The starting design is a 124-residue nanobody set against the helices and an adjoining loop of an HPr domain-containing protein from Collinsella.

Target: MIKFQHLIEAEEGLHARPVADVAYTLNKCSSDVQITFNGKTASGRDLMEMLGLNANKGDLIDVLIVGGNEEETKEALLKVLP

Starting binder: DVQLVESGGGLVQPGGSLRLSCAYSGSINSNIVVDWYRQAPGKERELVAGILHIVSTGADSTNYADSVKGRFTISRDSAKNTVYLQMNSLKPEDTAVYYCNALFFTTTGRDDYWGQGTQVTVSS

A model of the two together, with the target as the first chain:
Amino acid sequence: MIKFQHLIEAEEGLHARPVADVAYTLNKCSSDVQITFNGKTASGRDLMEMLGLNANKGDLIDVLIVGGNEEETKEALLKVLP
Amino acid sequence: DVQLVESGGGLVQPGGSLRLSCAYSGSINSNIVVDWYRQAPGKERELVAGILHIVSTGADSTNYADSVKGRFTISRDSAKNTVYLQMNSLKPEDTAVYYCNALFFTTTGRDDYWGQGTQVTVSS
Repeated sequence: MIKFQHLIEAEEGLHARPVADVAYTLNKCSSDVQITFNGKTASGRDLMEMLGLNANKGDLIDVLIVGGNEEETKEALLKVLP
Repeated sequence: DVQLVESGGGLVQPGGSLRLSCAYSGSINSNIVVDWYRQAPGKERELVAGILHIVSTGADSTNYADSVKGRFTISRDSAKNTVYLQMNSLKPEDTAVYYCNALFFTTTGRDDYWGQGTQVTVSS
């Protein structure tokens, strides 16, 4: 499994377009991805859970990647994380 | 084939208001993100506001650039397939061409469309 932290730098944070991009990207990947912020955990494929994290610019999120081609998933995910 | 039709731009005095519309056609059996961008002369295009509609739940989620929070409101009318940007308390620095961008997506497909832009000019 792969674990890392990501600092949100985009003005829109983890909302609307970034959440759409993450979910679409992960639906093409073989790994399960969980994102945790402020004690809340969301599946990266679940639009409502991701929106519910309320992660904004300047927030540090925890990313967990499990199963499948984990390195490919991390590479793809880093291209779309805000 | 989806078409985006922007409207509502114009000339307005500082402190005034305008409402931009982005009407889209075609299938809406997918999730949709509608973003408003703006570009002033000599500047890079910047995000103004966005709205995500989740078709499975009917939920909408909005976000705003810091420079427009409290002044601009993005909303969606599901009956008309139209997204609005209500712009209040307009300032000269809001002068730009405003572009509507629509992303339609499902688990397996995505399509991205741009409008042609509408000019907003805030001047006394």

Every structure and every effect on binding described here comes from calculation, not experiment. Numbering is sequential along each chain, and all substitutions are in the binder.

The binder surrounds target Arg17 with Val33 and Asp35 from its CDR1 loop and Asn101, Leu103, Arg110 and Asp112 from CDR3. CDR2 lies against a hydrophobic target patch of Ala16, Leu47, Met48 and Leu51. CDR3 also reaches target Ala20, Asp21, Tyr24 and Asn27, while the framework meets target Glu11, Glu12 and His15.

## Variant 1

Problem: Leu52 rests on target Ala16 and Leu51, and Phe105 on target Ala20 and Leu47. Arg110 pairs with target Asp21, beside target Arg17 and Tyr24. What follows from leucine 52 to glycine, phenylalanine 105 to leucine and arginine 110 to tyrosine?

Solution: Computed binding goes down sharply, and no reliable pose emerges. Shrinking two hydrophobic side chains probably costs packing.

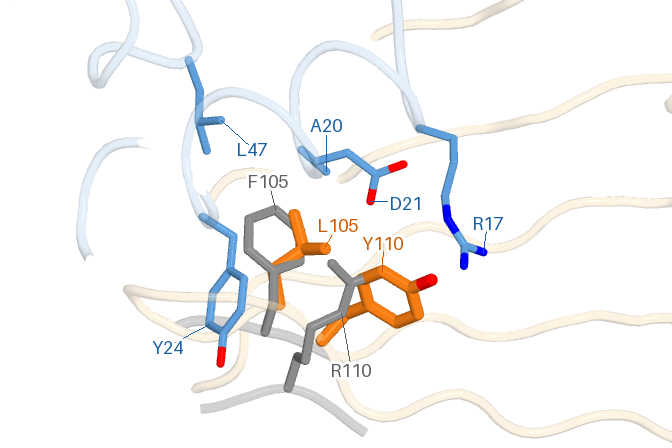
Arginine 110 to tyrosine and phenylalanine 105 to leucine are overlaid on the earlier pose, with old side chains gray, new ones orange, and target Arg17, Ala20, Asp21, Tyr24 and Leu47 blue. Dashes in these pictures mark polar contacts in a single prediction; a bond that most other predictions lack is treated as absent in the text.

## Variant 2

Problem: Val33 contacts target Ala16 and Arg17, Ile54 target Leu47 and Met48, and Arg110 target Asp21. What about valine 33 to phenylalanine, isoleucine 54 to valine and arginine 110 to lysine?

Solution: The calculation disfavors this variant and cannot place it confidently. A ring at position 33 may be too bulky.

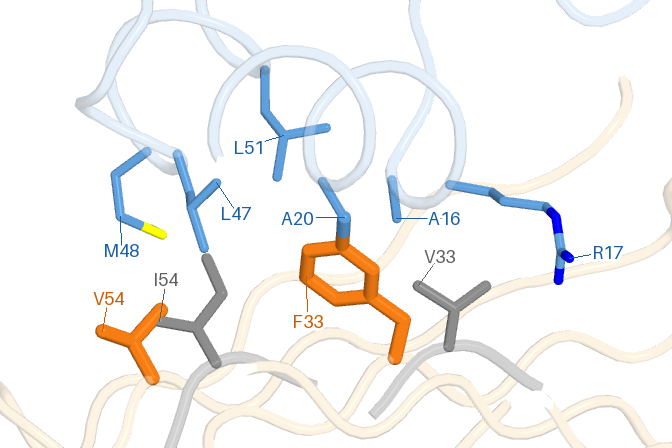
Valine 33 to phenylalanine and isoleucine 54 to valine appear with target Ala16, Arg17, Leu47 and Met48.

## Variant 3

Problem: In CDR2, Ile51 has no lasting contact, while Leu52 meets target Ala16 and Leu51. How do isoleucine 51 to glutamine and leucine 52 to isoleucine fare?

Solution: The modelled interaction gets stronger, making this the current lead. Gln51 grazes target Ala16, and Ile52 keeps leucine's partners. Its different branching may fit better, though the contacts hardly explain the gain.

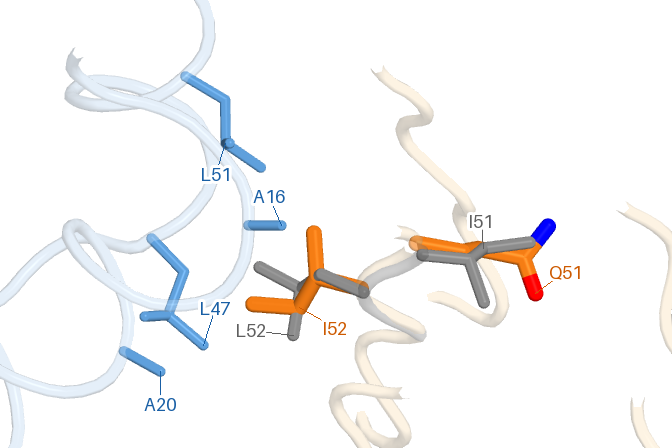
Leucine 52 to isoleucine and isoleucine 51 to glutamine appear with target Ala16 and Leu51.

## Variant 4

Problem: Ile28 in CDR1 lacks a steady partner, Asp35 now lies near target Glu12, and Arg110 pairs with target Asp21. What comes of isoleucine 28 to valine, aspartate 35 to glutamate and arginine 110 to tyrosine?

Solution: The variant comes out far behind in the prediction. Without a dependable pose, the cause stays open.

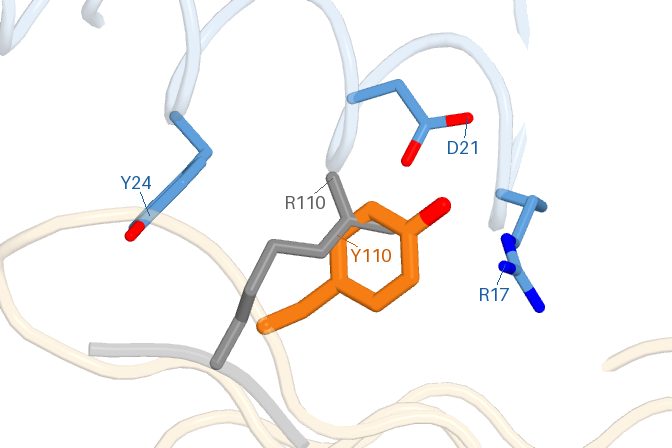
Arginine 110 to tyrosine is laid onto the earlier pose beside target Arg17, Asp21 and Tyr24.

## Variant 5

Problem: Val33 sits against target Ala16 and Arg17, and Ile54 against target Leu47 and Met48. What do valine 33 to glutamine and isoleucine 54 to valine do?

Solution: The modelled interaction gets much weaker, and its geometry is uncertain. A longer, polar residue at 33 and a shorter one at 54 could both spoil hydrophobic packing.

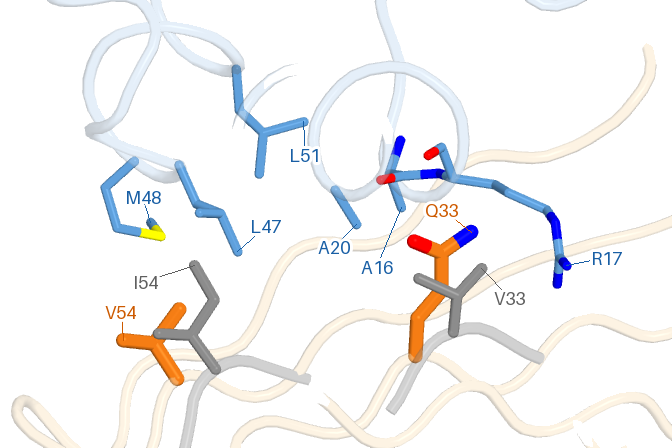
Valine 33 to glutamine and isoleucine 54 to valine appear with target Ala16, Arg17, Leu47 and Met48.

## Variant 6

Problem: Gln51, Thr57 and Gly109 brush target Ala16, Met48 and Tyr24 respectively, while Gly58 has no regular partner. What about glutamine 51 to isoleucine, threonine 57 to valine, glycine 58 to asparagine and glycine 109 to threonine?

Solution: Computed binding is essentially unchanged, so variant 3 remains the current lead. Val57 settles against target Met48, but any benefit seems small or offset.

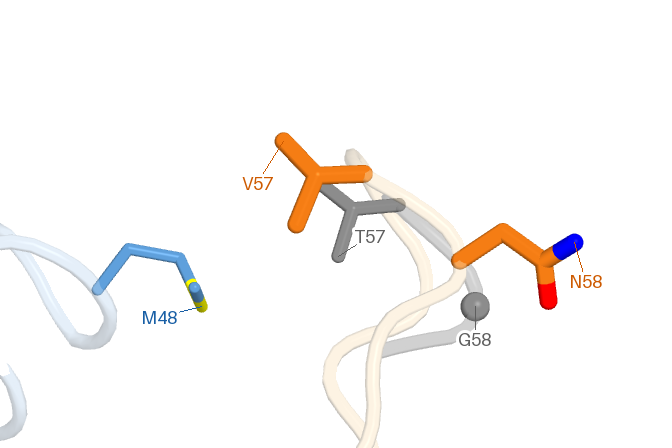
Threonine 57 to valine and glycine 58 to asparagine appear with target Met48.

## Variant 7

Problem: Ile52 contacts target Ala16 and Leu51, while Thr106 and Gly109 skim target Tyr24. How do isoleucine 52 to leucine, threonine 106 to tryptophan and glycine 109 to leucine fare?

Solution: They are strongly disfavored by the calculation. Leu52 trades target Ala16 for target Leu47, Trp106 finds no steady partner, and Thr107 loses target Asn27. The added bulk may displace CDR3.

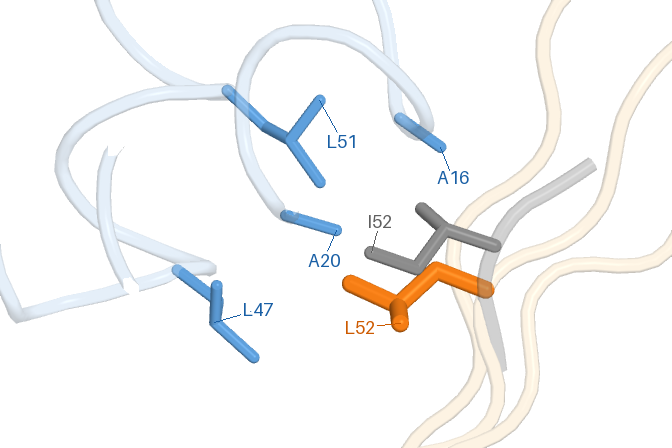
Isoleucine 52 to leucine appears with target Ala16, Leu47 and Leu51.

## Variant 8

Problem: Gln51 grazes target Ala16, and Gly109 target Tyr24. Arg110 forms a salt bridge with target Asp21 and lies against target Tyr24, close to target Arg17. What follows from glutamine 51 to isoleucine, glycine 109 to valine and arginine 110 to tyrosine?

Solution: Computed binding goes up, and all three substitutions enter the current lead. Tyr110 hydrogen-bonds to target Arg17 and Asp21 and still rests on target Tyr24, plausibly relieving repulsion between the arginines. The same tyrosine was in variants 1 and 4, so the accompanying changes evidently matter.

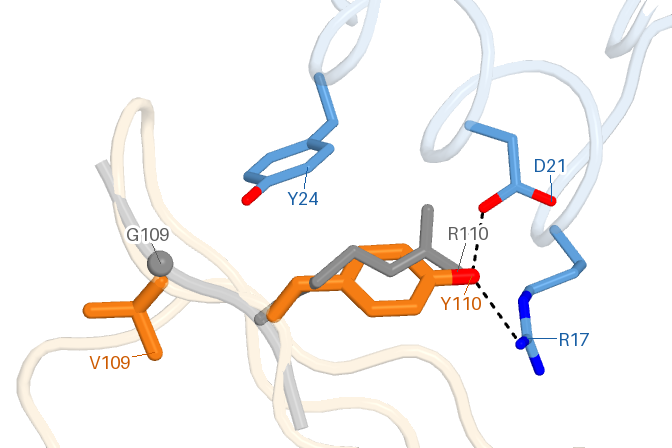
Arginine 110 to tyrosine and glycine 109 to valine appear with target Arg17, Asp21 and Tyr24.

## Variant 9

Problem: Asp35 now only brushes target Arg17, and Ile54 covers target Leu47 and Met48. What do aspartate 35 to glutamate and isoleucine 54 to histidine do?

Solution: The pair comes out far behind in the prediction, with no trustworthy pose. A polar ring may suit the hydrophobic patch poorly.

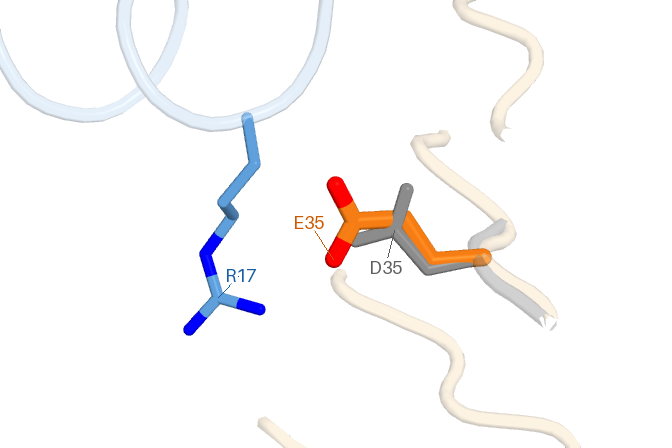
Aspartate 35 to glutamate is overlaid on the earlier pose beside target Arg17.

## Variant 10

Problem: Val33 meets target Ala16 and Arg17, Phe105 target Ala20 and Leu47, and Thr107 target Asn27, while Thr106 skims target Tyr24. What about valine 33 to leucine, phenylalanine 105 to histidine, threonine 106 to isoleucine and threonine 107 to serine?

Solution: Computed binding goes down steeply, and the binder's placement is unresolved. Crowding at 33 or polarity at 105 could be responsible.

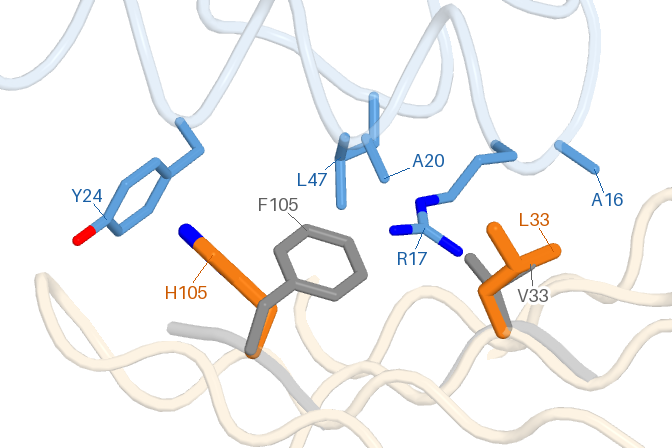
Valine 33 to leucine and phenylalanine 105 to histidine are laid onto the earlier pose with target Ala16, Arg17, Ala20 and Leu47.

## Variant 11

Problem: Phe105 rests on target Ala20 and Leu47, and Thr106 just reaches target Tyr24. What comes of phenylalanine 105 to methionine and threonine 106 to arginine?

Solution: The modelled interaction gets far weaker. Met105 keeps target Ala20 but swaps target Leu47 for Tyr24. Binder Leu47 gains target His15, yet Ile52 and Ser61 lose target Leu51, suggesting that the phenyl ring helps seat the binder on the hydrophobic patch.

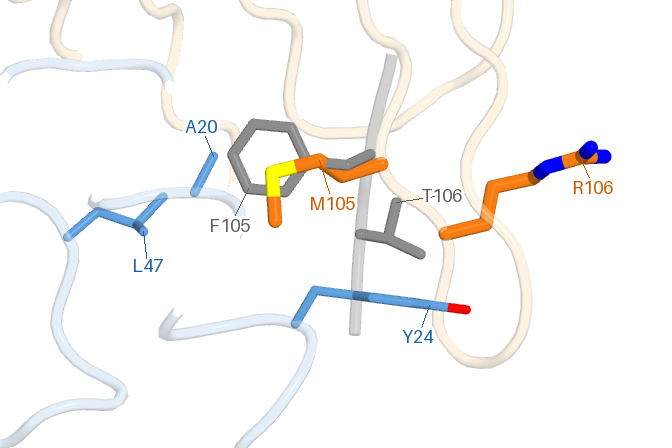
Phenylalanine 105 to methionine and threonine 106 to arginine appear with target Ala20, Tyr24 and Leu47.

## Variant 12

Problem: Asp35 and Thr57 lightly touch target Arg17 and Met48 respectively, and Thr107 leans on target Asn27. How do aspartate 35 to glutamate, threonine 57 to valine and threonine 107 to arginine fare?

Solution: The calculation heavily disfavors them and settles on no clear pose. Arginine may be too long for the site beside target Asn27.

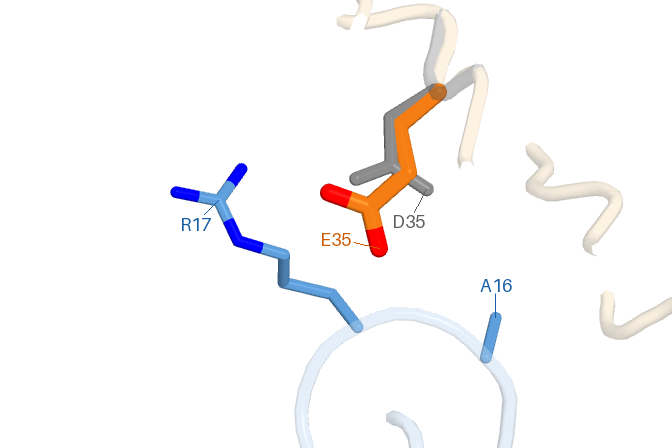
Aspartate 35 to glutamate is overlaid on the earlier pose with target Ala16 and Arg17.

## Variant 13

Problem: Asp35 grazes target Arg17 and Thr57 grazes target Met48, while Val55 and Gly58 lack steady contacts. What follows from aspartate 35 to glutamate, valine 55 to proline, threonine 57 to valine and glycine 58 to asparagine?

Solution: This variant comes out ahead in the prediction and becomes the current lead. Glu35 lies against target Arg17, although near the like charge of target Glu12. Val57 meets target Met48, and binder Asn63 gains a hydrogen bond to target Glu12. Pro55 and Asn58 have no regular partners.

Glutamate's reach may help, or proline may stiffen CDR2. Glu35 was also in variants 4, 9 and 12, so it cannot simply take the credit.

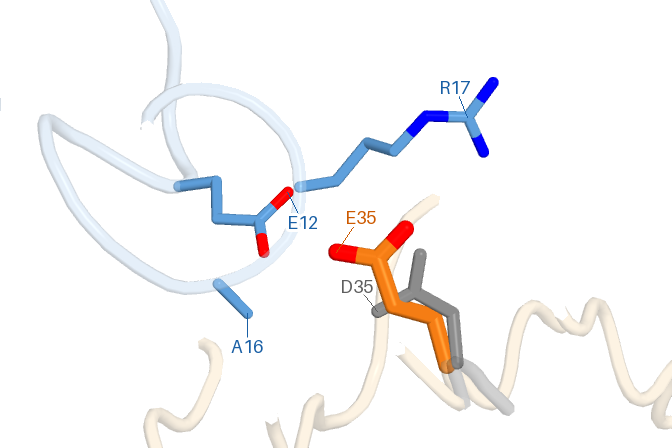
Aspartate 35 to glutamate appears with target Glu12, Ala16 and Arg17.

## Variant 14

Problem: Val33 contacts target Ala16 and Arg17, Val57 target Met48, Thr107 target Asn27, and Tyr110 target Arg17, Asp21 and Tyr24. What about valine 33 to tryptophan, valine 57 to tyrosine, threonine 107 to histidine and tyrosine 110 to arginine?

Solution: Computed binding goes down greatly, leaving no credible pose. Three larger side chains may crowd the interface, and arginine probably restores repulsion with target Arg17.

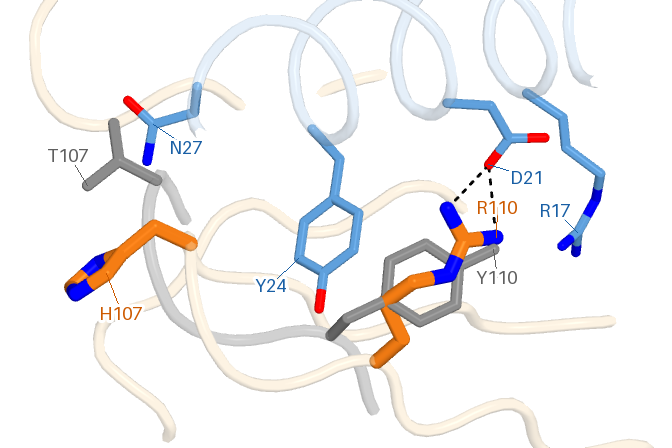
Tyrosine 110 to arginine and threonine 107 to histidine appear with target Arg17, Asp21, Tyr24 and Asn27.

## Variant 15

Problem: Phe105 covers target Ala20 and Leu47, and Tyr110 hydrogen-bonds to target Arg17 and Asp21. What do phenylalanine 105 to aspartate and tyrosine 110 to leucine do?

Solution: The modelled interaction gets much weaker, with the pose in doubt. Aspartate likely puts charge on a nonpolar surface, and leucine's side chain cannot hydrogen-bond.

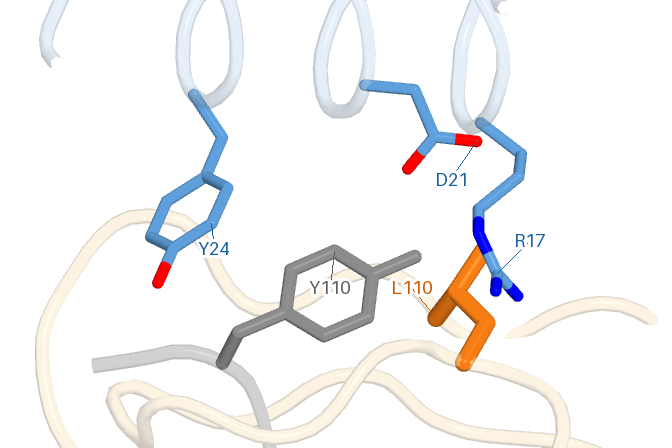
Tyrosine 110 to leucine is laid onto the earlier pose beside target Arg17, Asp21 and Tyr24.

## Variant 16

Problem: Val33 and Tyr110 both contact target Arg17, and rest on target Ala16 and Tyr24 respectively. How do valine 33 to glutamate and tyrosine 110 to tryptophan fare?

Solution: They come out far behind in the prediction, which yields no firm placement. Position 33 may lack room for glutamate despite the nearby positive charge, and tryptophan lacks tyrosine's hydroxyl.

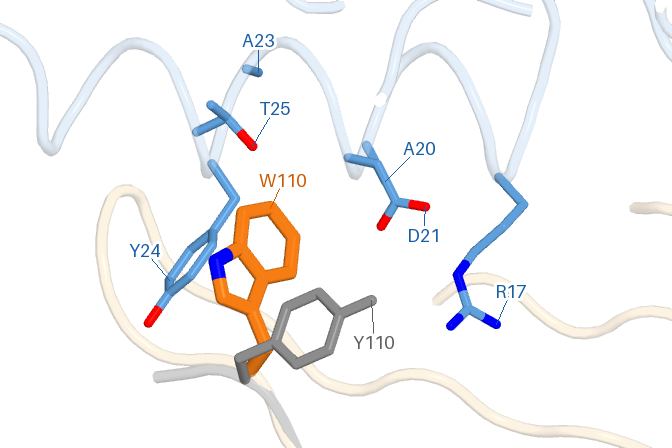
Tyrosine 110 to tryptophan is overlaid on the earlier pose with target Arg17, Ala20, Asp21 and Tyr24.

## Variant 17

Problem: Glu35 and Leu103 both lie against target Arg17. What comes of glutamate 35 to alanine and leucine 103 to aspartate?

Solution: The variant is strongly disfavored by the calculation and cannot be positioned reliably. Both side chains get smaller, and the relocated negative charge apparently cannot replace their packing.

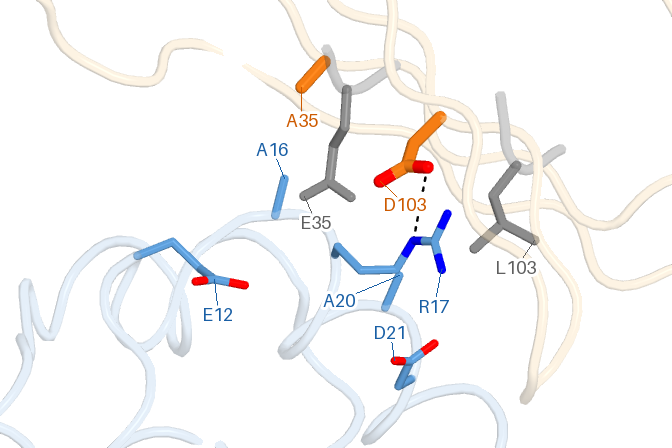
Leucine 103 to aspartate and glutamate 35 to alanine appear with target Glu12, Arg17 and Asp21.

## Variant 18

Problem: Ile51 brushes target Ala16, while Tyr110 hydrogen-bonds to target Arg17 and Asp21. What follows from isoleucine 51 to phenylalanine and tyrosine 110 to arginine?

Solution: Computed binding goes down sharply. Salt bridges form between Arg110 and target Asp21 and between Glu35 and target Arg17, but the two arginines are neighbors again. Their repulsion may outweigh those gains, though the bulk of Phe51 could contribute.

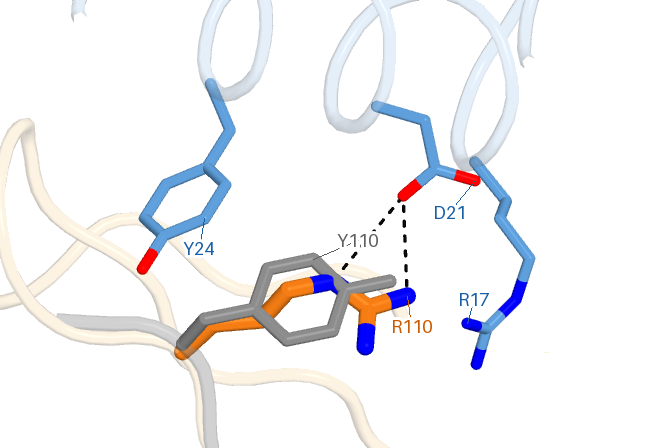
Tyrosine 110 to arginine appears with target Arg17, Asp21 and Tyr24.

## The final design

Variant 13 is the best overall, with a confidently modelled interface and predicted binding far above the start. It carries aspartate 35 to glutamate, leucine 52 to isoleucine, valine 55 to proline, threonine 57 to valine, glycine 58 to asparagine, glycine 109 to valine and arginine 110 to tyrosine.

Final binder: DVQLVESGGGLVQPGGSLRLSCAYSGSINSNIVVEWYRQAPGKERELVAGIIHIPSVNADSTNYADSVKGRFTISRDSAKNTVYLQMNSLKPEDTAVYYCNALFFTTTVYDDYWGQGTQVTVSS

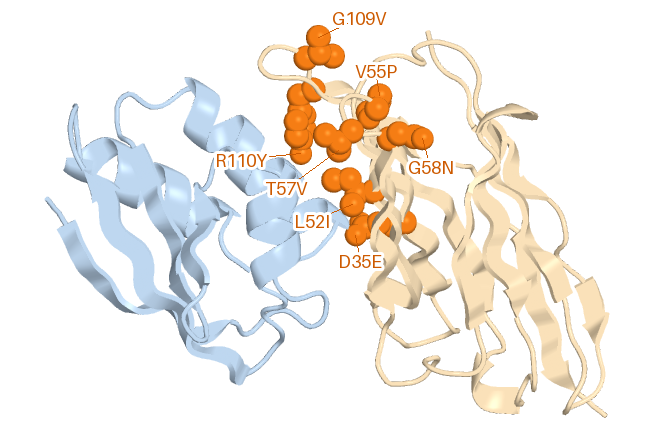
The whole final complex shows the target in pale blue, the binder in pale orange, and side chains that differ from the start as orange spheres.

## What this target wants

No substitution was tried alone, so preferences at single positions are inferences. The predictions favor enclosing target Arg17 with packing from binder Val33, Glu35 and Leu103, a hydrogen bond from Asn101 and a salt bridge from Asp112. At binder position 110 they favor tyrosine, a neutral ring able to hydrogen-bond to both target Arg17 and Asp21 while resting on target Tyr24.

Over the target's nonpolar surface of Ala16, Ala20, Leu47, Met48 and Leu51, they favor the binder's branched Ile52 and Ile54 and aromatic Phe105, with Val57 at least tolerated. Compact Thr107 appears to suit target Asn27.

The predictions argue against larger residues at binder position 33, smaller or polar ones at 54, replacing the ring at 105, acids at 103 or 105, and positive charge beside target Arg17, even when it brings a salt bridge.